Mutating a minibinder against a CheW-like protein

The target was a CheW-like domain-containing protein from Burkholderiaceae.

Target sequence: MLFLVFELDGERYALDAREIVRVLPLQPVRAFAGTPPYIAGVIDHEGAPVPVIDMAMLALGRPARMLMSTRLVLVDDNAPAASNVVSAAGESVPPRRIALLLECATRTQTLAPEAFAEAGIATPEARWLGPVARDAHGFVQWVKVGQLLDERVRALLFPDPPTWRDAASGNVSPTGRAP

Starting binder: MKTVKEILEEEAEEIIKKSKDIEKIIYFIKQIKSLMEFDYEEQYKEIEDEEDKEIYERIFIKSALETLKEIKEKAKQ

Structure prediction before any mutation:
Amino acid sequence: MLFLVFELDGERYALDAREIVRVLPLQPVRAFAGTPPYIAGVIDHEGAPVPVIDMAMLALGRPARMLMSTRLVLVDDNAPAASNVVSAAGESVPPRRIALLLECATRTQTLAPEAFAEAGIATPEARWLGPVARDAHGFVQWVKVGQLLDERVRALLFPDPPTWRDAASGNVSPTGRAP
Amino acid sequence: MKTVKEILEEEAEEIIKKSKDIEKIIYFIKQIKSLMEFDYEEQYKEIEDEEDKEIYERIFIKSALETLKEIKEKAKQ
Repeated sequence: MLFLVFELDGERYALDAREIVRVLPLQPVRAFAGTPPYIAGVIDHEGAPVPVIDMAMLALGRPARMLMSTRLVLVDDNAPAASNVVSAAGESVPPRRIALLLECATRTQTLAPEAFAEAGIATPEARWLGPVARDAHGFVQWVKVGQLLDERVRALLFPDPPTWRDAASGNVSPTGRAP
Repeated sequence: MKTVKEILEEEAEEIIKKSKDIEKIIYFIKQIKSLMEFDYEEQYKEIEDEEDKEIYERIFIKSALETLKEIKEKAKQ
């Protein structure tokens, strides 16, 4: 399988190239209040706002550096596969797009999926950390794009427009206060 | 056939010759240098699987050429 490899403080991560829609030009990100710190903001892509995840902030708690090797990578956030997602009205749901801000993202690598092994430790706050492979340069960790955002953050970034069917079903709970 | 590197080099030379706006020249050159951080020919030749070659062309090479077009249009403004 073909992977885009990026590095955060010398640690290597692998992004499945088949999940990449496009590598975008590096561009200013408009800040967006009320999100977790790792949501850097939004960019305009083909007339639509696309949320940007700062992977250095997500993994290390520091802002990504804007280097010549830094990339803005457009991916689909629809997990499971977008072809299986249908709206309440029976329409095919378009892919939700996010952009990943990645340091040192200038190399690809072919790795067999079988070379990756599960870490064996569950990390609920870092479910995006997938299995690990080893090569001549050390460890490489597979990034699970569909696990980058939890449902609370997705709802904030991608508010569903109301539909007549959703309103009619009455399935929205006004008592969303959690202890 | 021109490589992505040759295309980027030619476009950089053309902008330098045609532009009198130093800030636009600096912007364009920085973008070209950023695109060149990827060694497209070296990485492409290392790929053995034909489907992965098609993915590399469609995702990384095509993205670089599209970005070059967009930067070039922006530099004209």

All structures and binding changes here were computed from predicted interfaces, and none was measured.

The first mutant was p.Gln31Asp/p.Ile59Trp/p.Phe60Leu. Binder Gln31 grazed target Leu26, Ile59 rested on target Ile20, and Phe60 lay against target Leu4, Ala17, Ile20, Val23 and Thr108. The modelled interaction got far weaker, and no reliable complex emerged. Shrinking the ring on this largely hydrophobic patch while enlarging its neighbour probably spoiled the fit.

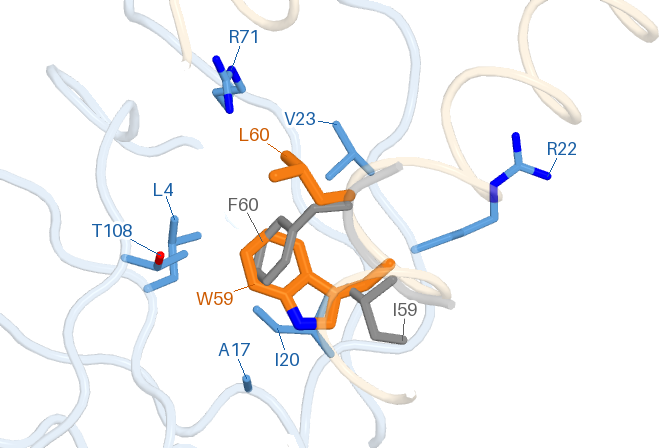
Binder p.Ile59Trp/p.Phe60Leu near target Leu4, Ile20 and Val23, with old side chains gray, new ones orange and target residues blue. Each close-up shows one of several predicted models, with close polar atoms joined by dashes; some don't hold up in repeat predictions, and the text doesn't count them.

In p.Glu37Thr/p.Glu41Asp/p.Glu66Leu, binder Glu37 had touched target Met68 and Thr106, Glu41 had no lasting contact, and Glu66 formed a salt bridge with target Arg22. The mutant ranked better and became the best design so far. Thr37 kept target Met68 and hydrogen-bonded to target Arg71, which lost its bond to the side chain of binder Ser34. Leu66 lay against target Arg22. The short hydroxyl side chain at 37 may have helped, though it was not tested alone.

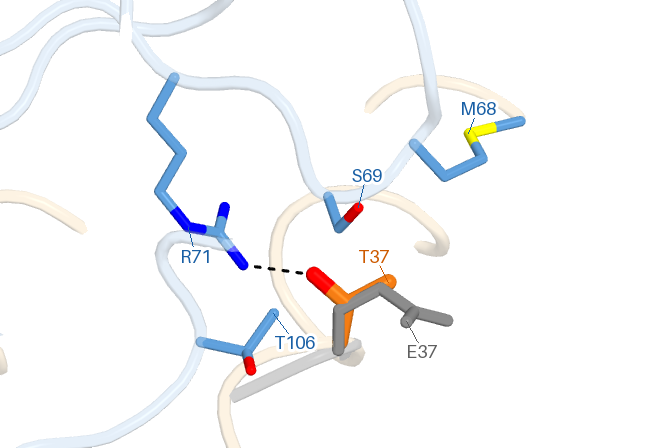
Binder p.Glu37Thr near target Met68, Arg71 and Thr106.

Next came p.Leu35Ser/p.Gln43Trp/p.Ser63Tyr. Binder Leu35 brushed target Arg71, Gln43 hydrogen-bonded to target Thr106 and Thr108, and Ser63 bonded to the backbone of target Val23. The predicted effect was strongly negative, leaving the binder's placement uncertain. Large rings likely could not fit where smaller polar groups had met the target's backbone.

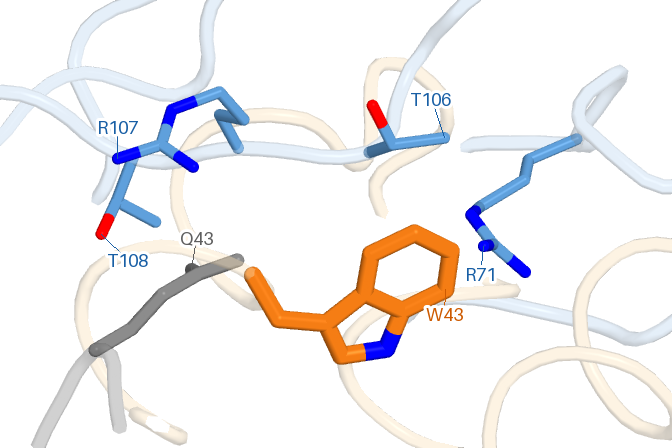
Binder p.Gln43Trp near target Thr106, Arg107 and Thr108.

Mutant p.Ser34Met/p.Ile47Tyr/p.Ile55Thr replaced a serine bonded to target Met68 and Arg71, and two isoleucines on target Leu2, the second also reaching Ala17 and Arg18. The modelled interface deteriorated. Binder Met34 lacked the bond to the target's Met68 backbone, and Thr55 lost target Arg18. These losses apparently outweighed several new hydrogen bonds, including those from Tyr47 to target Thr108.

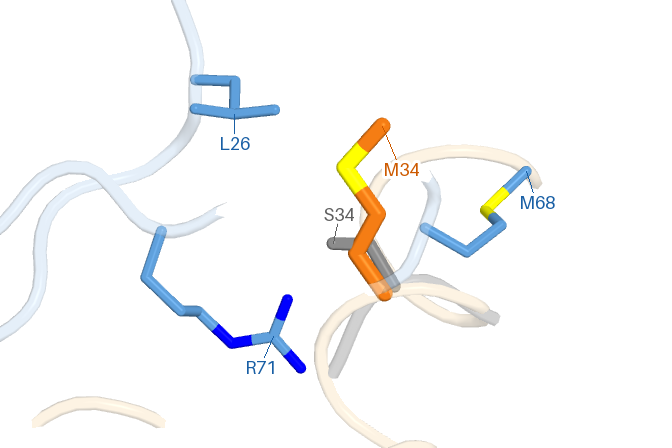
Binder p.Ser34Met near target Leu26, Met68 and Arg71.

Before p.Phe38Leu/p.Tyr56Arg/p.Thr67Ala, the binder's loop residue Phe38 covered target Leu4, Arg71 and Ala105 through Thr108. Tyr56 met target Leu2 and Thr108, and Thr67 met target Arg22 and Pro25. The mutant ranked far worse and gave no dependable pose. A charge beside the target's hydrophobic Leu2 was one plausible cause.

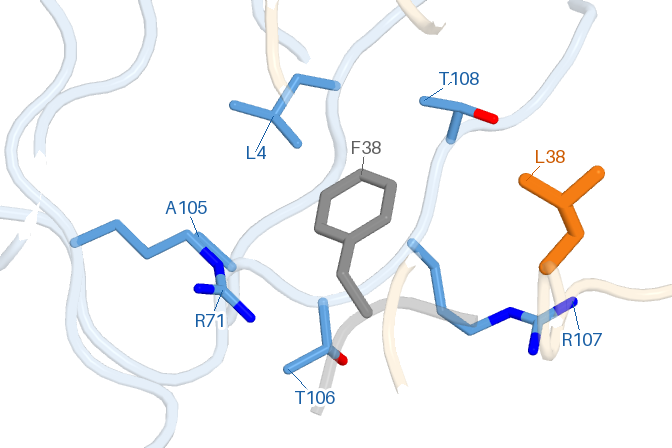
Binder p.Phe38Leu near target Leu4, Arg71 and Thr106.

With p.Glu46Asp/p.Tyr56Met/p.Leu66Gln, the residues changed were a glutamate paired with target Arg107, the tyrosine on target Leu2 and Thr108, and the leucine on target Arg22. The combination was predicted to be deleterious. Binder Asp46 lost the salt bridge, probably being too short, and Met56 no longer reached target Leu2, while Gln66 stayed on target Arg22. Binder Phe38 also left target Leu4 and Arg71, suggesting looser packing nearby.

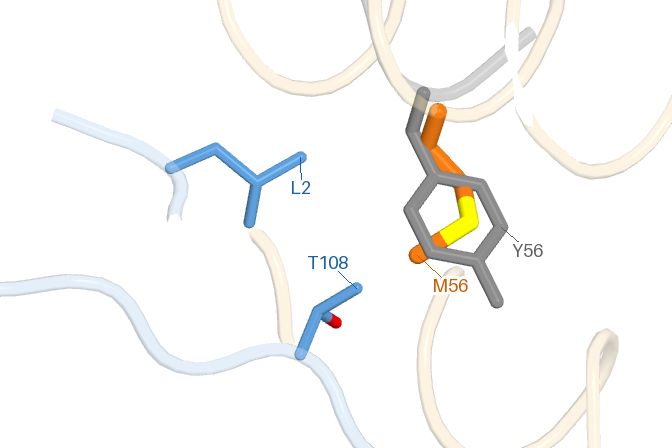
Binder p.Tyr56Met near target Leu2 and Thr108.

Mutant p.Asp52Met/p.Ile55Leu/p.Ser63Asn altered the binder's fourth helix, where Asp52 touched target Leu2, Ile55 touched target Leu2, Ala17 and Arg18, and Ser63 bonded to target Val23. The modelled interaction got much weaker, with no trustworthy structure to inspect. Asparagine may have been too large for the serine's site, although either mutation near target Leu2 could also have mattered.

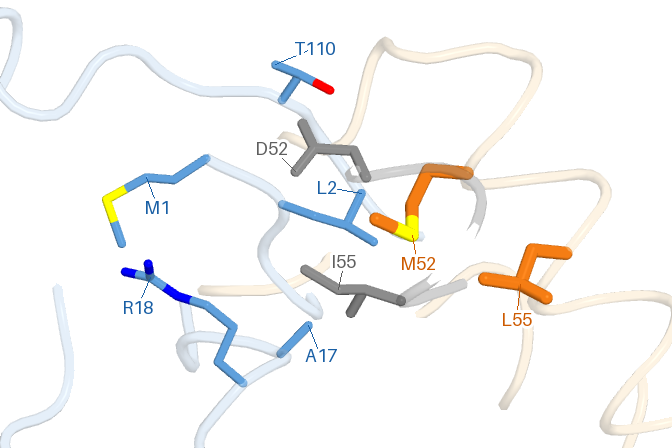
Binder p.Asp52Met/p.Ile55Leu near target Leu2, Ala17 and Arg18.

In p.Gln31Lys/p.Leu35Lys/p.Phe38Arg, binder Gln31 had grazed target Pro25 and Leu26, Leu35 had grazed target Arg71, and Phe38 had spanned the target surface around Leu4, Arg71 and Thr106. This was predicted to be highly deleterious, and the complex could not be placed with confidence. Added positive charge near target Arg71 and Arg107 was probably repelled.

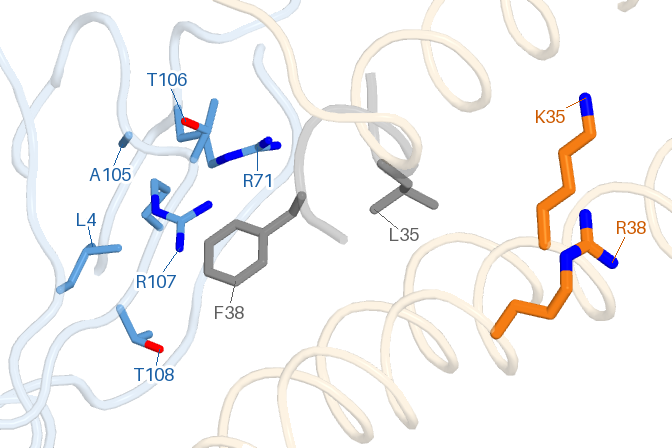
Binder p.Leu35Lys/p.Phe38Arg near target Leu4, Arg71 and Arg107.

Then came p.Thr37Tyr/p.Ile47Leu/p.Ser63Val. Binder Thr37 had touched target Met68 and bonded to target Arg71, Ile47 had sat on target Leu2, and Ser63 had bonded to the target's Val23 backbone. The modelled interface deteriorated sharply. Tyr37 and Val63 still met the target but made neither hydrogen bond, and Leu47 only skimmed it. Extra bulk seemed a poor substitute for well-placed small hydroxyl groups.

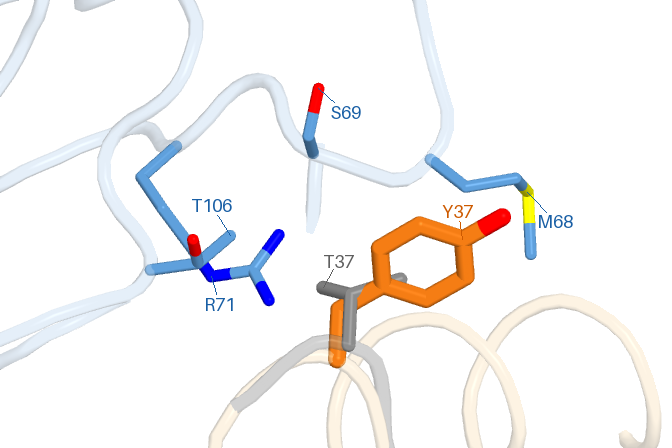
Binder p.Thr37Tyr near target Met68, Ser69 and Arg71.

Mutant p.Lys33Arg/p.Ile47Val/p.Leu66Phe changed residues lying against target Met68, Leu2 and Arg22, respectively. It was predicted to be neutral and was not kept. Binder Arg33 and Val47 made only glancing contact, and Phe66 stayed on target Arg22, which lost its bond to binder Thr67. These contacts appeared to tolerate some loosening.

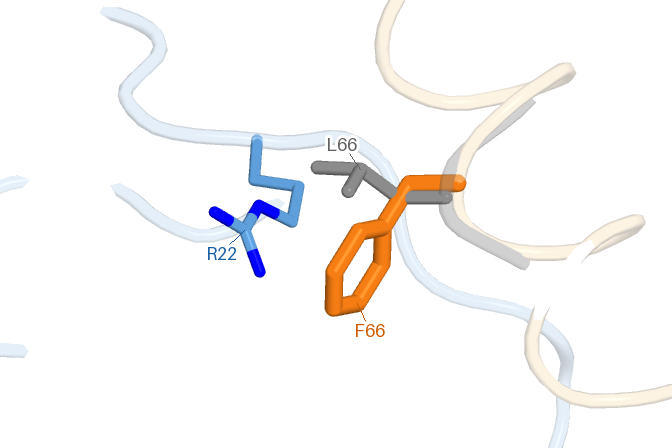
Binder p.Leu66Phe beside target Arg22.

For p.Gln31Ile/p.Tyr56Phe/p.Ile59Val, the old glutamine had brushed target Pro25 and Leu26, the tyrosine had covered target Leu2 and Thr108, and the isoleucine had touched target Ile20. The modelled interaction got stronger, making this the best design so far. Binder Ile31 settled on target Pro25, while Phe56 and Val59 kept the earlier partners. Binder Ser34 and Thr37 gained bonds to target Arg71 and the Met68 backbone, respectively, though binder Phe38 lost some packing. The nonpolar contact at 31 may have helped, and the hydroxyl at 56 seemed dispensable.

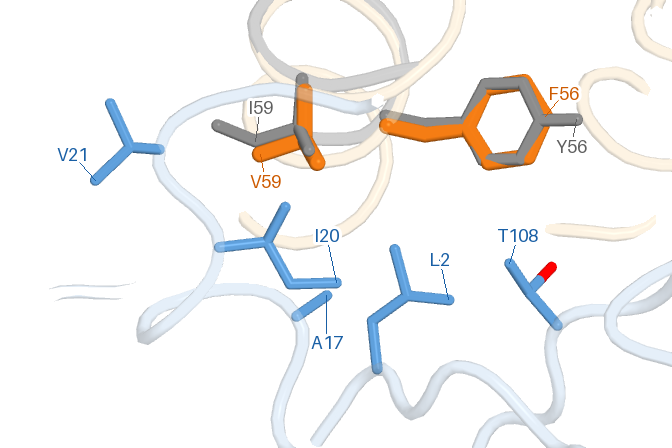
Binder p.Tyr56Phe/p.Ile59Val near target Leu2, Ile20 and Thr108.

Mutant p.Thr37Met/p.Ile55Phe/p.Phe60Tyr replaced the threonine bonded to target Met68 and Arg71, the isoleucine on target Leu2, Ala17 and Arg18, and the ring on the hydrophobic patch. It ranked worse. Binder Met37 made neither hydrogen bond, and Phe55 left target Leu2. Tyr60 bonded to the target's Ala17 backbone but lost target Leu4 and Thr108, perhaps because its hydroxyl displaced the ring.

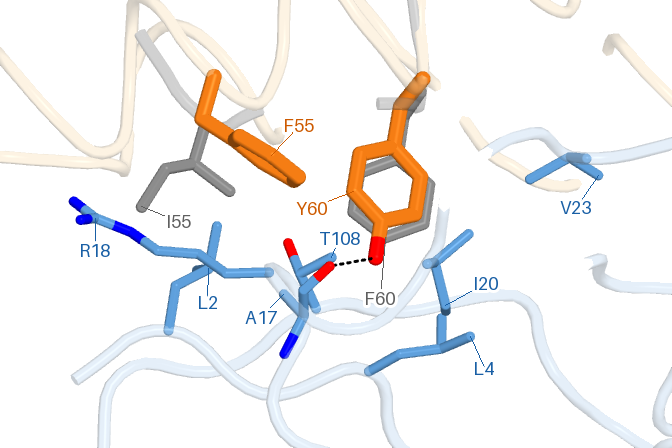
Binder p.Ile55Phe/p.Phe60Tyr near target Leu2, Leu4 and Ala17.

In p.Ile26Lys/p.Phe38Met/p.Leu66Glu, binder Ile26 had no stable contact, Phe38 lay on target Thr106 and Arg107, and Leu66 lay on target Arg22. The ranking was essentially unchanged, so the mutant was set aside. Lys26 stayed clear, Met38 kept target Thr106, and Glu66 restored the salt bridge. Target Arg22 seemed to accept either charge pairing or nonpolar packing.

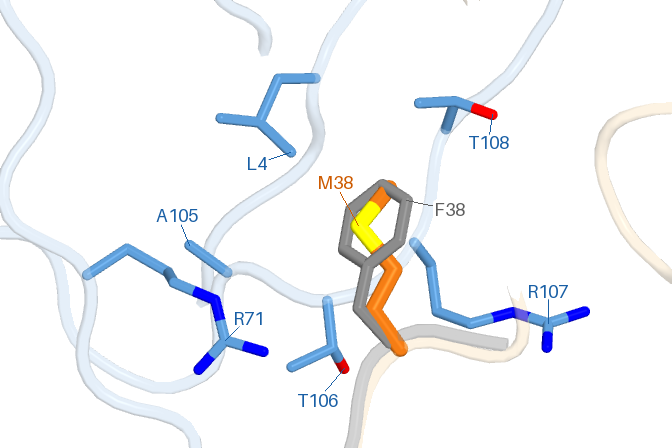
Binder p.Phe38Met near target Thr106 and Arg107.

Next was p.Tyr27Arg/p.Ser34Asn/p.Phe38Leu. Binder Tyr27 had skimmed target Leu26, Ser34 had bonded to target Met68 and Arg71, and Phe38 had touched target Thr106 and Arg107. The predicted effect was neutral, and nothing was carried forward. Arg27 found no steady partner, but Asn34 bonded to the backbone of target Met68 and Thr70, plausibly filling the serine's role. Leu38 kept target Thr106. Its tolerance here suggested that the earlier mutant containing it had suffered from another mutation, likely p.Tyr56Arg.

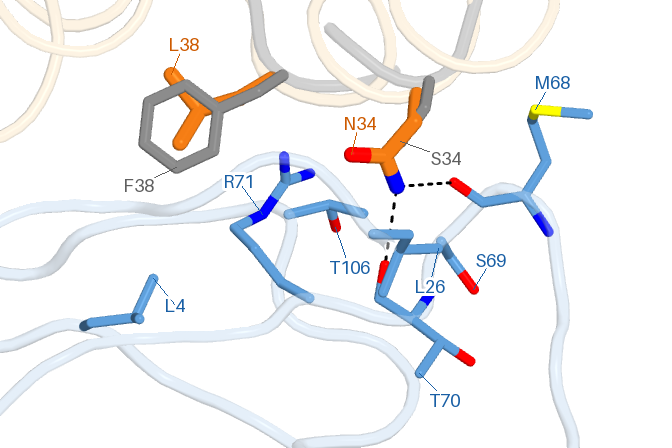
Binder p.Ser34Asn/p.Phe38Leu near target Met68, Thr70 and Thr106.

Before p.Asp39Ser/p.Gln43Asn/p.Thr67Ser, binder Asp39 grazed target Thr106, Gln43 bonded to target Thr106 and Thr108, and Thr67 bonded to target Arg22. The mutant ranked about the same and was not adopted. Asn43 kept a bond to the target's Thr108 backbone, and Ser39 made a backbone-to-backbone bond with target Thr106, possibly compensating for the shorter amide. Ser67 lost its hydrogen bond but remained on target Pro25, and binder Glu46 lost its salt bridge.

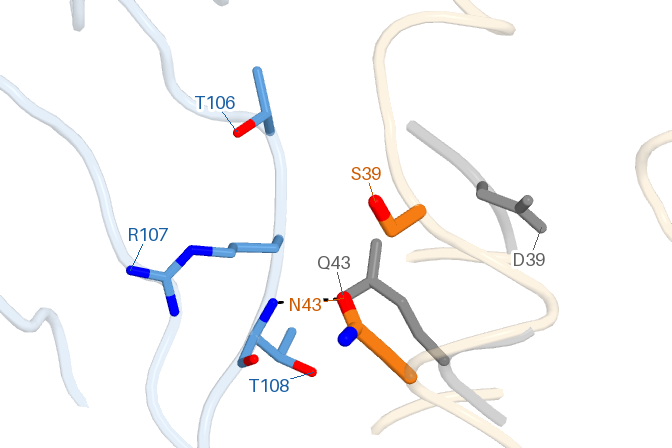
Binder p.Asp39Ser/p.Gln43Asn near target Thr106, Arg107 and Thr108.

Mutant p.Ile31Thr/p.Phe60Thr/p.Thr67Met changed the isoleucine on target Pro25, the phenylalanine on the hydrophobic patch, and the threonine at target Arg22 and Pro25. The predicted effect was negative. Binder Thr31 lost contact and Thr60 scarcely reached target Thr108, while Met67 lay along target Val23, Leu24 and Pro25. Uncovering the patch probably cost more than the methionine recovered.

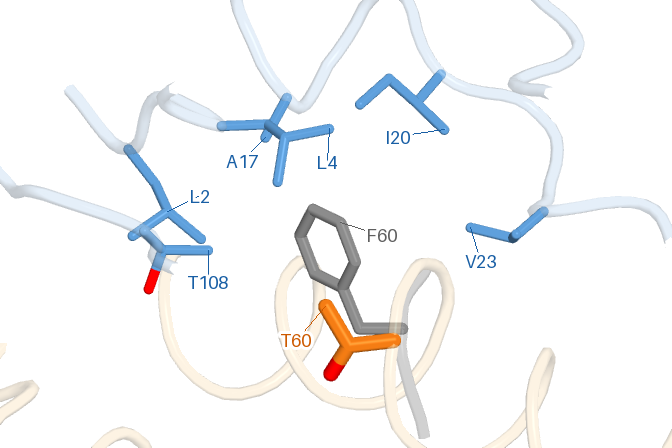
Binder p.Phe60Thr near target Leu4, Ile20, Val23 and Thr108.

In p.Ser34Thr/p.Asp52Phe/p.Phe56Ile, binder Ser34 had bonded to target Met68 and Arg71, Asp52 had touched target Met1 and Leu2, and Phe56 had covered target Leu2 and Thr108. The modelled interaction got far weaker, and no convincing pose remained. Removing the ring at 56 while adding one at 52 may have disrupted packing around target Leu2, though crowding at 34 was also possible.

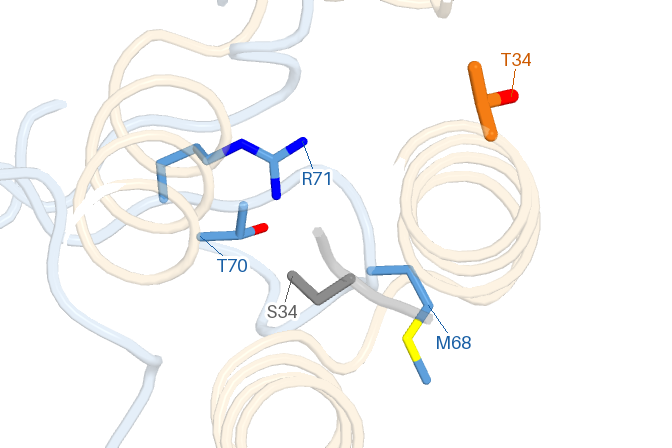
Binder p.Ser34Thr near target Met68, Thr70 and Arg71.

The best design overall carried p.Gln31Ile/p.Glu37Thr/p.Glu41Asp/p.Tyr56Phe/p.Ile59Val/p.Glu66Leu. It ranked better than the start, and its interface was predicted with confidence.

Final binder: MKTVKEILEEEAEEIIKKSKDIEKIIYFIKIIKSLMTFDYDEQYKEIEDEEDKEIFERVFIKSALLTLKEIKEKAKQ

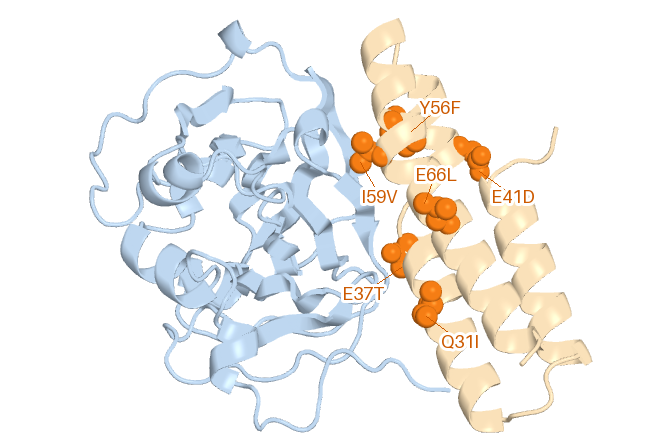
The final complex, with the target pale blue, the binder pale orange and side chains differing from the start as orange spheres.

Because mutations always came in groups, the preferences at single positions remained inferences. The predictions favored phenylalanine at binder position 60, on the patch formed by target Leu4, Ala17, Ile20 and Val23, with an aromatic ring at 56 and isoleucine at 55 over target Leu2. Around this core they favored compact hydrogen-bonding side chains: serine at 63 for the target's Val23 backbone, threonine at 37 and serine or asparagine at 34 for target Met68 and Arg71, and an amide at 43 for target Thr108. Isoleucine at 31 suited target Pro25, while 38 accepted several hydrophobic residues and 66 accepted either a hydrophobic residue or glutamate.

The predictions disfavored enlarging binder Ser63, placing bulky hydrophobic residues at 34, 37, 43 or 52, removing the rings at 56 and 60, and adding positive charge near target Leu2, Arg71 or Arg107.